The target is the AcrIIC3 protein.

Target sequence: MSMKEHTKISPDTRRKVRKRDKDCCILCGRPWYLECAHYISRAQGGMGIPENLVMLCRDCHFKYDNGGYREEFKKYIRDYLNSTYKNWDEKKLVYDKYSWVGGSDED

Starting nanobody, numbered sequentially along the chain: EVQLVESGGGLVQPGGSLRLSCVGSGRTSDIIHTGWYRQAPGQEPEFLARITKSGTALYADSVKGRFTISRDLAKSTVYLQMDYLKPEDTAVYYCNAQARDEPPPAWGQGTQVTVSS

Here is the predicted structure of the unmutated complex.
């Protein structure tokens, strides 16, 4: 599988994340114009798995990706995901092309 | 399964301070984050601040530098310290909490804050 395929969000994954986040933006709580956002971006190889995804309203998503709020929002999102999953490991959220070549099955 | 009760509202003059409390009961260990919101009559609810269980806080631009969110895990309580209050801060203030396994976020009943000379 390519990085594009590993970073893509499946419909099933989107439904899981939306349910986990209670149909609300995890930053401001707004229930409208929700987008499923990568914590670690697709460009950086962030996988399309629930451990790397959060629901953000369009405004917060834009600020996270393109504004001066990125560090502040990233710290909050990291703590949110770390509180949500027992063994959350930020280092395991990025597709590692070489890991699957040298290891066991990665798809 | 999580219940929230706000307190600490009241009447205060412009420039004054109030500290709101949001006391949780029930399965508070499942809470992931807690936030404060306000709503004035005829207006949409406004996000003010949120805090994670680990203590990371996030603020709306409208209140940065004047409001401080904090928590005391031993007391299952989240606070909103409000300084330099303005008439525009007049509203009912609500806290909510999102727990891992609860369907919608838990909300308190609200506490009135009135800033008037």

Every structure and binding outcome described here was predicted by computation, and none was measured.

The first design, H33Q in CDR1, was predicted to bind about as tightly as the starting nanobody, which remained the current lead. The histidine had packed against target I26, Y76 and Y80 and hydrogen bonded to Y76. Glutamine kept that bond and the Y80 packing, suggesting that the ring itself was dispensable.

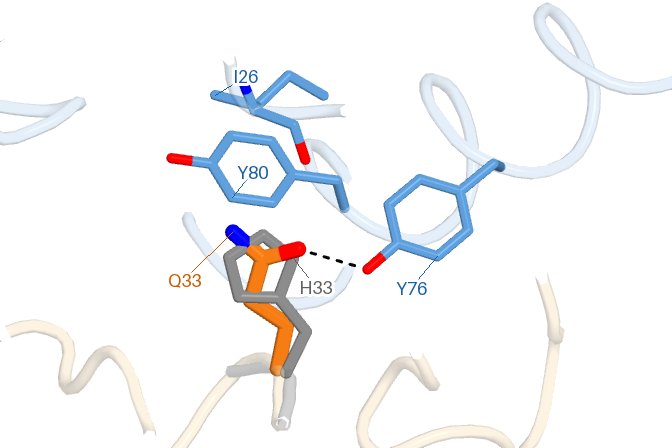
H33Q beside target I26, Y76 and Y80, with the old side chain in gray, the new one in orange and target residues in blue. Here and below, any dashes link polar atoms that lie close in one sampled model; the description keeps to bonds found in a majority of the models.

I51V+T52Y+L58F, all in CDR2, greatly weakened predicted binding. In the lead, I51 only grazed target Y76, T52 rested on Y76 and D79, and L58 sat against L27, E72, F73 and Y76. Two new aromatic rings may have crowded this surface, but the design could not be placed reliably on the target and no single mutation could be blamed.

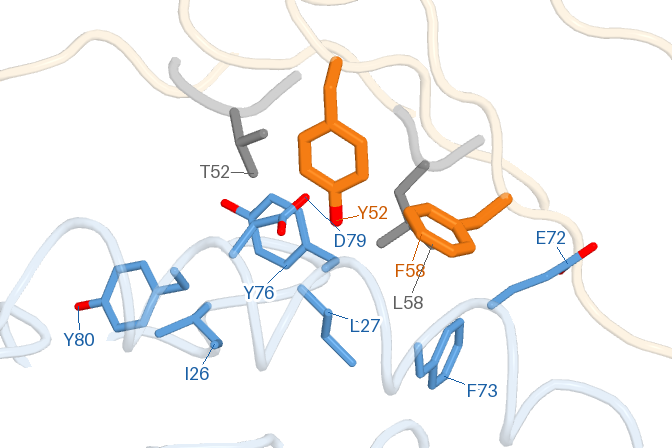
T52Y and L58F with target L27, E72, F73, Y76, D79 and Y80.

When H33I+T56G was applied, binding was expected to weaken sharply. Isoleucine still touched target Y80 but could not hydrogen bond to Y76. In CDR2, T56 had packed on target K75, Y76 and D79 and hydrogen bonded to D79, and glycine left only faint contact. Either loss, or both, could have mattered.

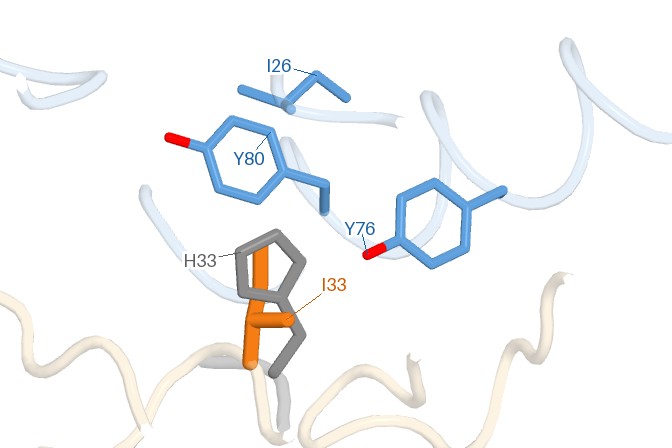
H33I with target I26, Y76 and Y80.

H33E+T56S+L58Y was modelled as a strongly affinity-reducing change, with no dependable binding geometry. It put a negative charge where H33 had met the target's tyrosines, removed the methyl group of T56, and replaced L58 with a larger, more polar ring. Their separate effects were unknown.

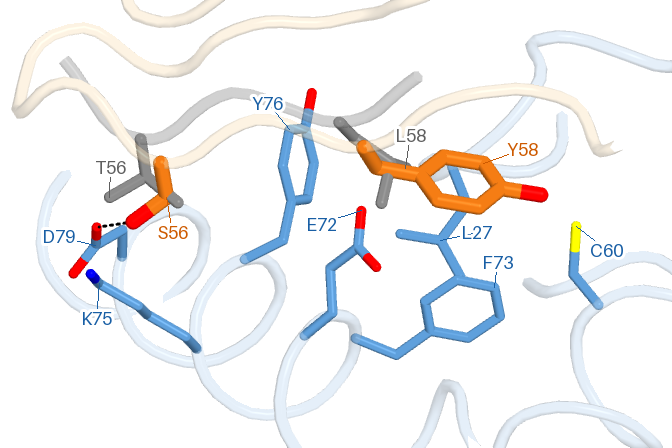
T56S and L58Y with target L27, E72, F73, K75, Y76 and D79.

With I32S+T56N+L58M in place, the target was predicted to be engaged far worse than by the current lead. Serine removed the hydrophobic CDR1 side chain that had touched target Y80, while asparagine and methionine reshaped the CDR2 contacts along the helix carrying Y76. The modelled complex was too uncertain to show which mattered.

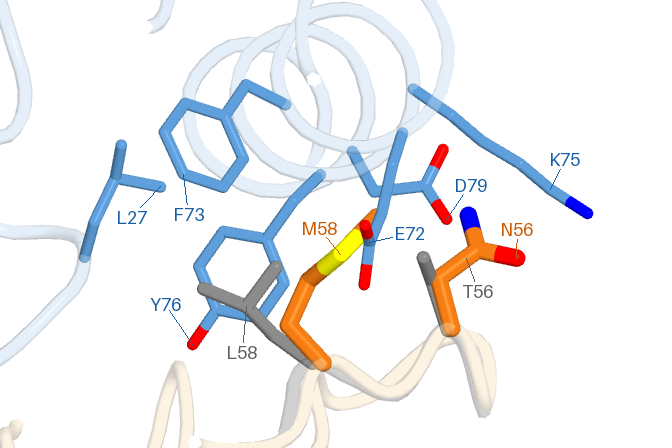
T56N and L58M, laid onto the earlier design's pose, with target L27, E72, F73, K75, Y76 and D79.

The computed comparison of Y59F+E102Y with the current lead was flat for binding, and neither mutation was kept. Binder position 59 in CDR2 only brushed target E72, with or without its hydroxyl. In CDR3, position 102 lost its backbone hydrogen bond to target K22 at no evident cost.

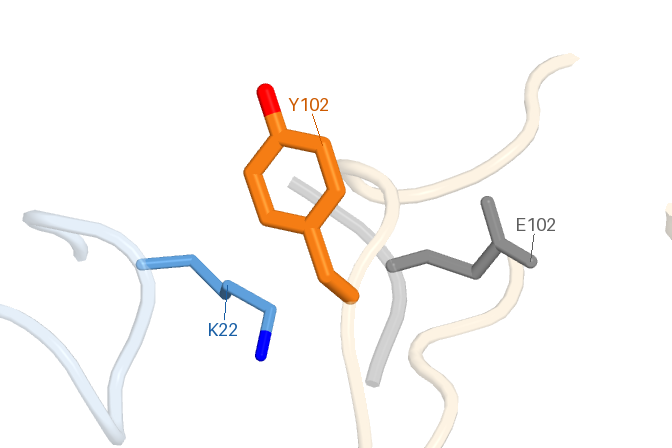
E102Y beside target K22.

The I32V+S54G design was likely a tighter binder, according to the prediction, and became the current lead. V32 kept the packing on target Y80 and added S83. G54 in CDR2 gave up the serine's hydrogen bond to target D79, while binder R100 gained packing on target T84. Smaller side chains may have let the loops settle against the helix, though the two mutations were not tested apart.

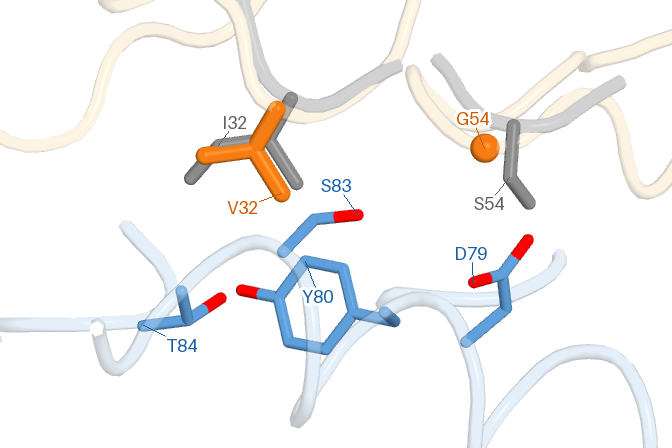
I32V and S54G with target D79, Y80, S83 and T84.

R100E in CDR3 weakened predicted binding. The arginine had hydrogen bonded to the backbone of target S83 and packed on T84, whereas the glutamate residue made only a backbone bond to target K22. Binder V32, H33 and Q98 also lost contacts, including the Q98 bond to target Y80. A negative charge may have been a poor fit near the end of the target helix, where backbone carbonyls tend to favor positive groups.

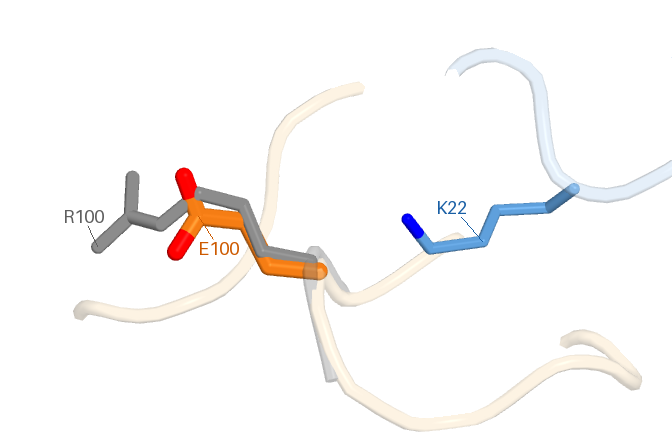
R100E beside target K22, with the old binder laid onto the new pose.

On applying H33L+R50L+A57L, the interaction was expected to become much weaker, and no convincing complex emerged. In the lead, R50 in CDR2 hydrogen bonded to the backbone of target C25 and I26, and H33 to target Y76. Leucine side chains can make none of these bonds, a plausible cause, although added bulk at the marginal A57 could also have contributed.

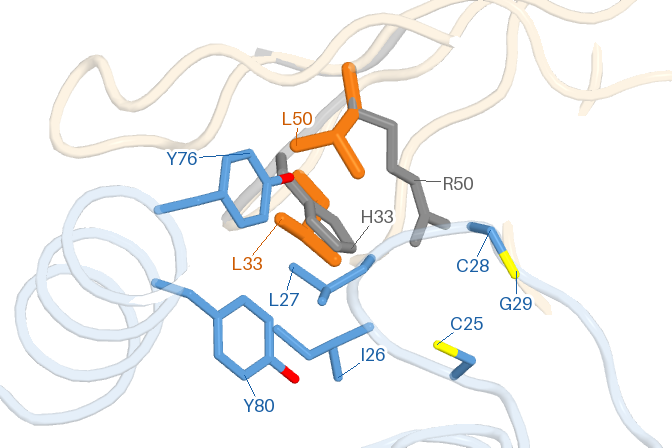
H33L and R50L, laid onto the earlier design's pose, with target C25, I26, L27, Y76 and Y80.

P104R in CDR3 was predicted to be affinity-enhancing and became the current lead. The proline had made no consistent contact, and the arginine only grazed target K22, so direct contacts did not explain the gain. Elsewhere, binder Y37 gained packing on target C28, and binder R100 traded packing on target T84 for a hydrogen bond to its backbone. Removing the proline may have let the loop adjust.

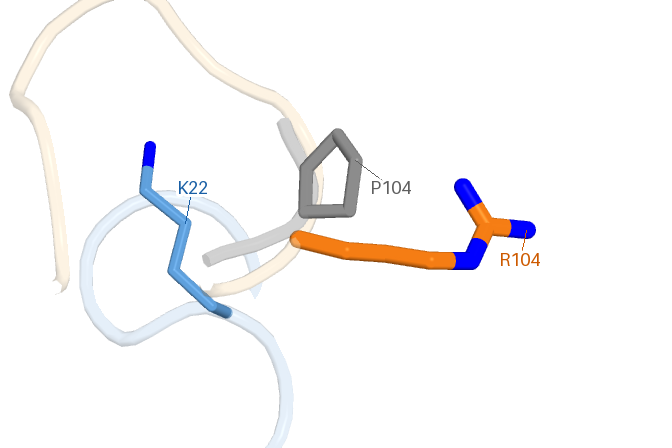
P104R beside target K22.

With H33Q+K53R in place, the modelled nanobody engaged the target about as well as the current lead, which was retained. Q33 again kept the bond to target Y76 and the packing on Y80. Position 53 in CDR2 hardly reached target S83 as either basic residue, and binder Y37 lost its packing on target C28.

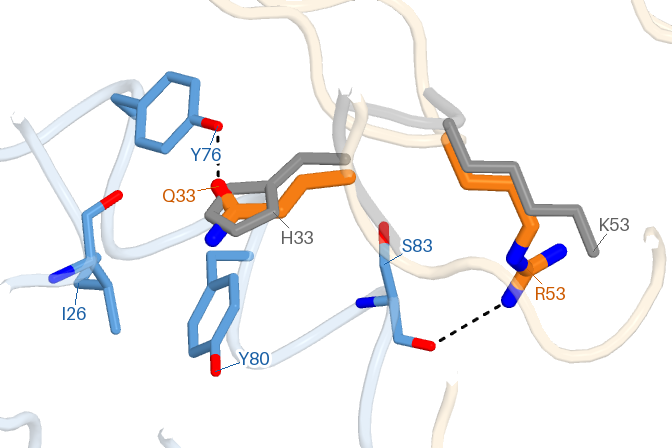
H33Q and K53R with target I26, Y76, Y80 and S83.

Computed against the current lead, T52H+L58I+R100I came out even and was not adopted. I58 preserved the leucine's contacts with target L27, E72, F73 and Y76. H52 lost the threonine's hydrogen bond to target D79 but reached Y80 and bonded to S83. I100 lost the arginine's bonds to the backbone of target S83 and T84, while binder D61 gained a salt bridge to target K63. Gains may have offset losses, or a neutral residue at 100 may simply have been less disruptive than glutamate.

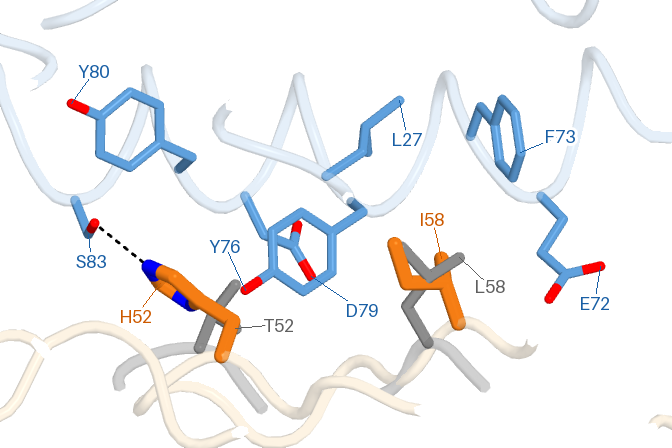
T52H and L58I with target L27, E72, F73, Y76, D79, Y80 and S83.

The H33N+R50K+L58F design was predicted to bind far more loosely than the current lead. N33 kept the hydrogen bond to target Y76 but lost its packing. K50 bonded to the backbone of target I26 and L27 instead of C25 and I26, and F58 touched the same residues as leucine. Binder Y37 lost its hold on target C28, and binder Q98 its bond to target Y80. The combination may have seated the nanobody less well despite the surviving contacts.

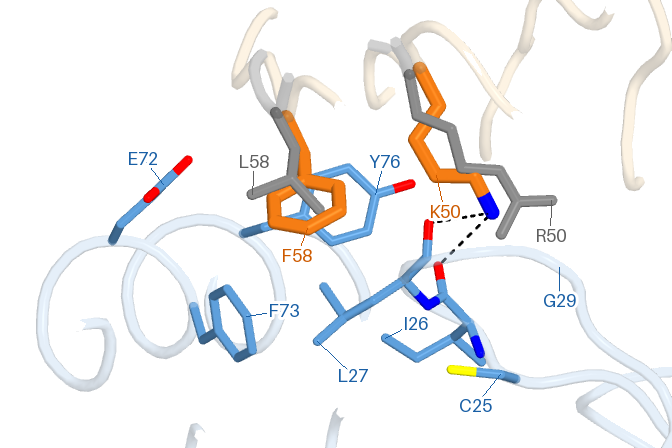
R50K and L58F with target C25, I26, L27, E72, F73 and Y76.

R50D+A57G+R104L severely weakened binding in the prediction, leaving the nanobody's placement unresolved. Aspartate is short, negative and unable to donate the hydrogen bonds that R50 had made to the target's C25 and I26 backbone. That made it a reasonable suspect, but the mutations at the lightly contacting positions 57 and 104 could not be excluded.

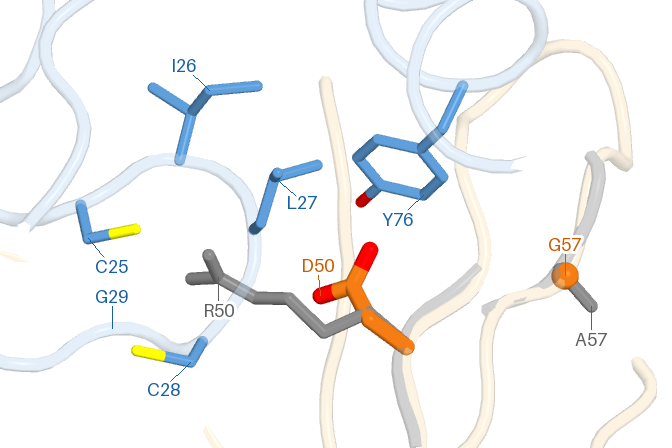
R50D and A57G, laid onto the earlier design's pose, with target C25, I26, L27 and Y76.

When L58S was applied alone, the nanobody's grip was expected to weaken greatly. Serine kept contact with target Y76 but lost L27, E72 and F73. The leucine had bridged the target's loop and helix, and a small polar residue probably left that largely hydrophobic patch unfilled.

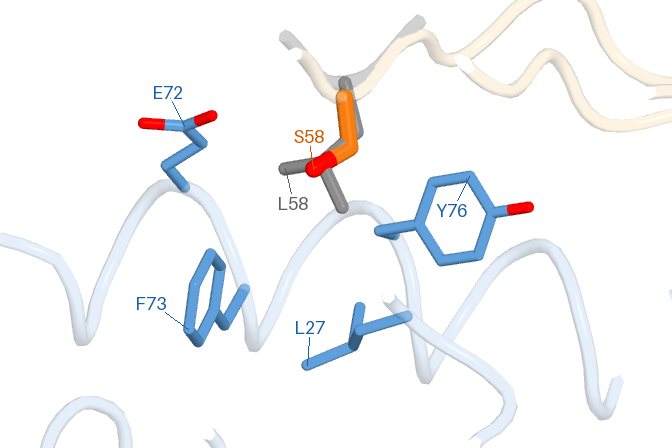
L58S with target L27, E72, F73 and Y76.

H33Q+K53R+P105R was computed to raise affinity and became the current lead, carrying all three mutations forward. H33Q+K53R had been neutral on the same background, which pointed to P105R in CDR3. The proline had touched only target K22, while the longer arginine also packed on C24. Binder Q98 gained a hydrogen bond to the backbone of target R20, and binder R50 exchanged its bond to target C25 for one to L27, although V32 and Y37 lost some packing. Greater reach along the target loop may have accounted for the gain.

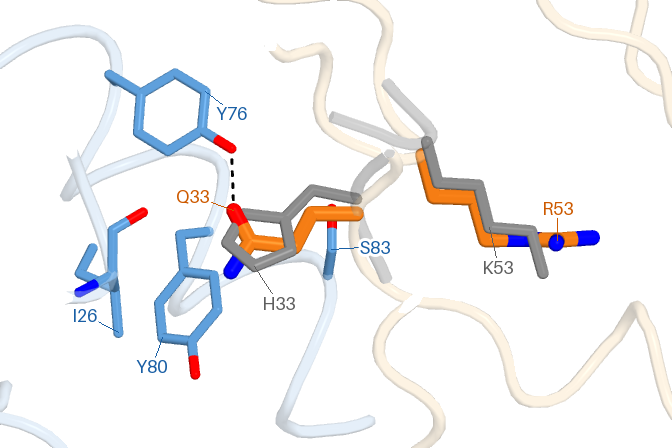
H33Q and K53R with target I26, Y76, Y80 and S83.

With G54Y+A57I+R105Q in place, predicted engagement of the target was worse than for the current lead. Y54 added packing on target N82 and S83, but binder T52 and T56 each lost a hydrogen bond to target D79, perhaps because the ring displaced CDR2. I57 remained marginal, and Q105 no longer reached target C24. The loss could have arisen in either loop.

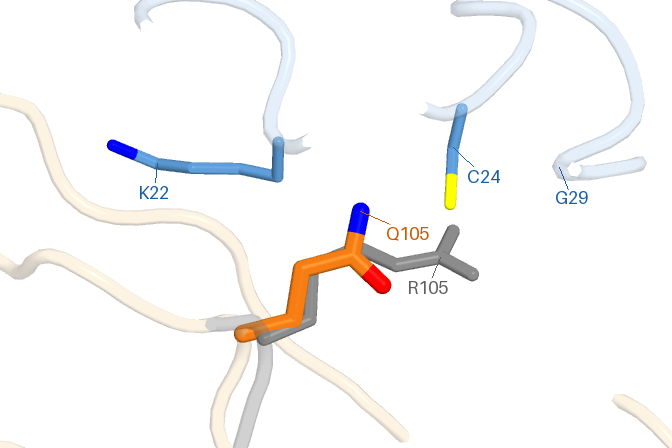
R105Q with target K22, C24 and G29.

The computed outcome for I51V+E102L was level with the current lead, so it was not kept. Binder position 51 still only skimmed target Y76. L102 retained the bond to target K22, which ran through the binder's backbone and so did not need the glutamate side chain.

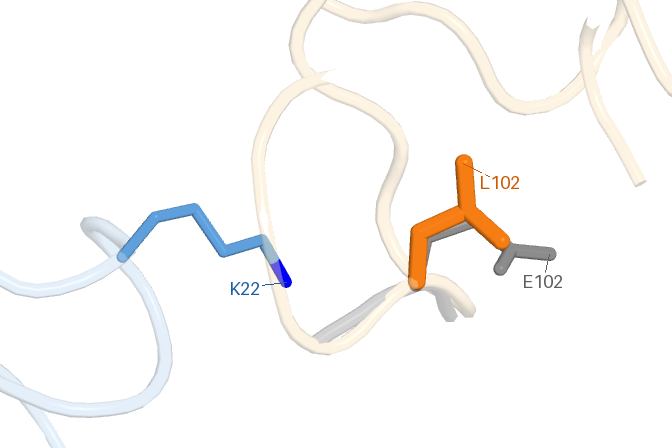
E102L beside target K22.

E102L+R105Y was likewise predicted to be on par with the current lead, which stayed. L102 again kept its backbone bond to target K22, and Y105 packed on both K22 and C24, as arginine had. This suggested that size and reach mattered more than positive charge at binder position 105.

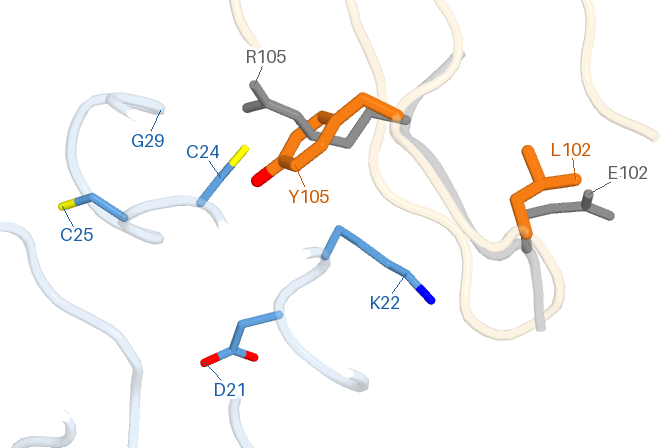
E102L and R105Y with target D21, K22, C24, C25 and G29.

The best design overall was I32V+H33Q+K53R+S54G+P104R+P105R. It was predicted to bind far better than the starting nanobody, with a confidently modelled interface.

Final sequence: EVQLVESGGGLVQPGGSLRLSCVGSGRTSDIVQTGWYRQAPGQEPEFLARITRGGTALYADSVKGRFTISRDLAKSTVYLQMDYLKPEDTAVYYCNAQARDEPRRAWGQGTQVTVSS

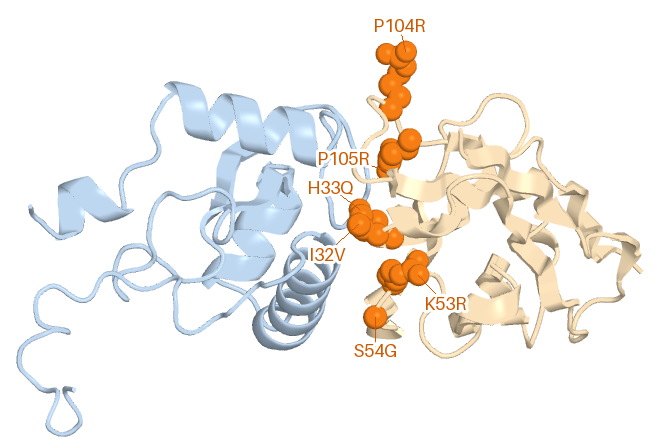
The final complex, with the target in pale blue, the binder in pale orange and side chains that differ from the start as orange spheres.

The predictions favored a binder that held both the target's helix around Y76, D79 and Y80 and its loop from K22 to C28. The clearest need was a branched hydrophobic residue at binder position 58, leucine or possibly isoleucine, covering target L27, E72, F73 and Y76. Histidine or glutamine suited position 33, each bonding to target Y76 while packing on Y80. Arginine at 50 bonded to the target loop's backbone, and threonines at 52 and 56 bonded to target D79. Every design that replaced R50 or T56 fared much worse, though always alongside other mutations. The untested framework residues also contributed, with binder Y37 and F47 on target C28, D61 on target Y69, and K64 pairing with target E72.

At the edges, the predictions favored valine at binder position 32 together with glycine at 54, arginine in place of proline at 104, and a large residue such as arginine or tyrosine at 105 to reach target K22 and C24. Binder positions 51, 53, 59 and 102 appeared tolerant of the substitutions tried. Serine at 58 and glutamate at 100 were disfavored on their own. Aromatics at 54 or 58, and hydrophobic or acidic residues at 33 or 50, were also best avoided, though that evidence came only from combined mutations.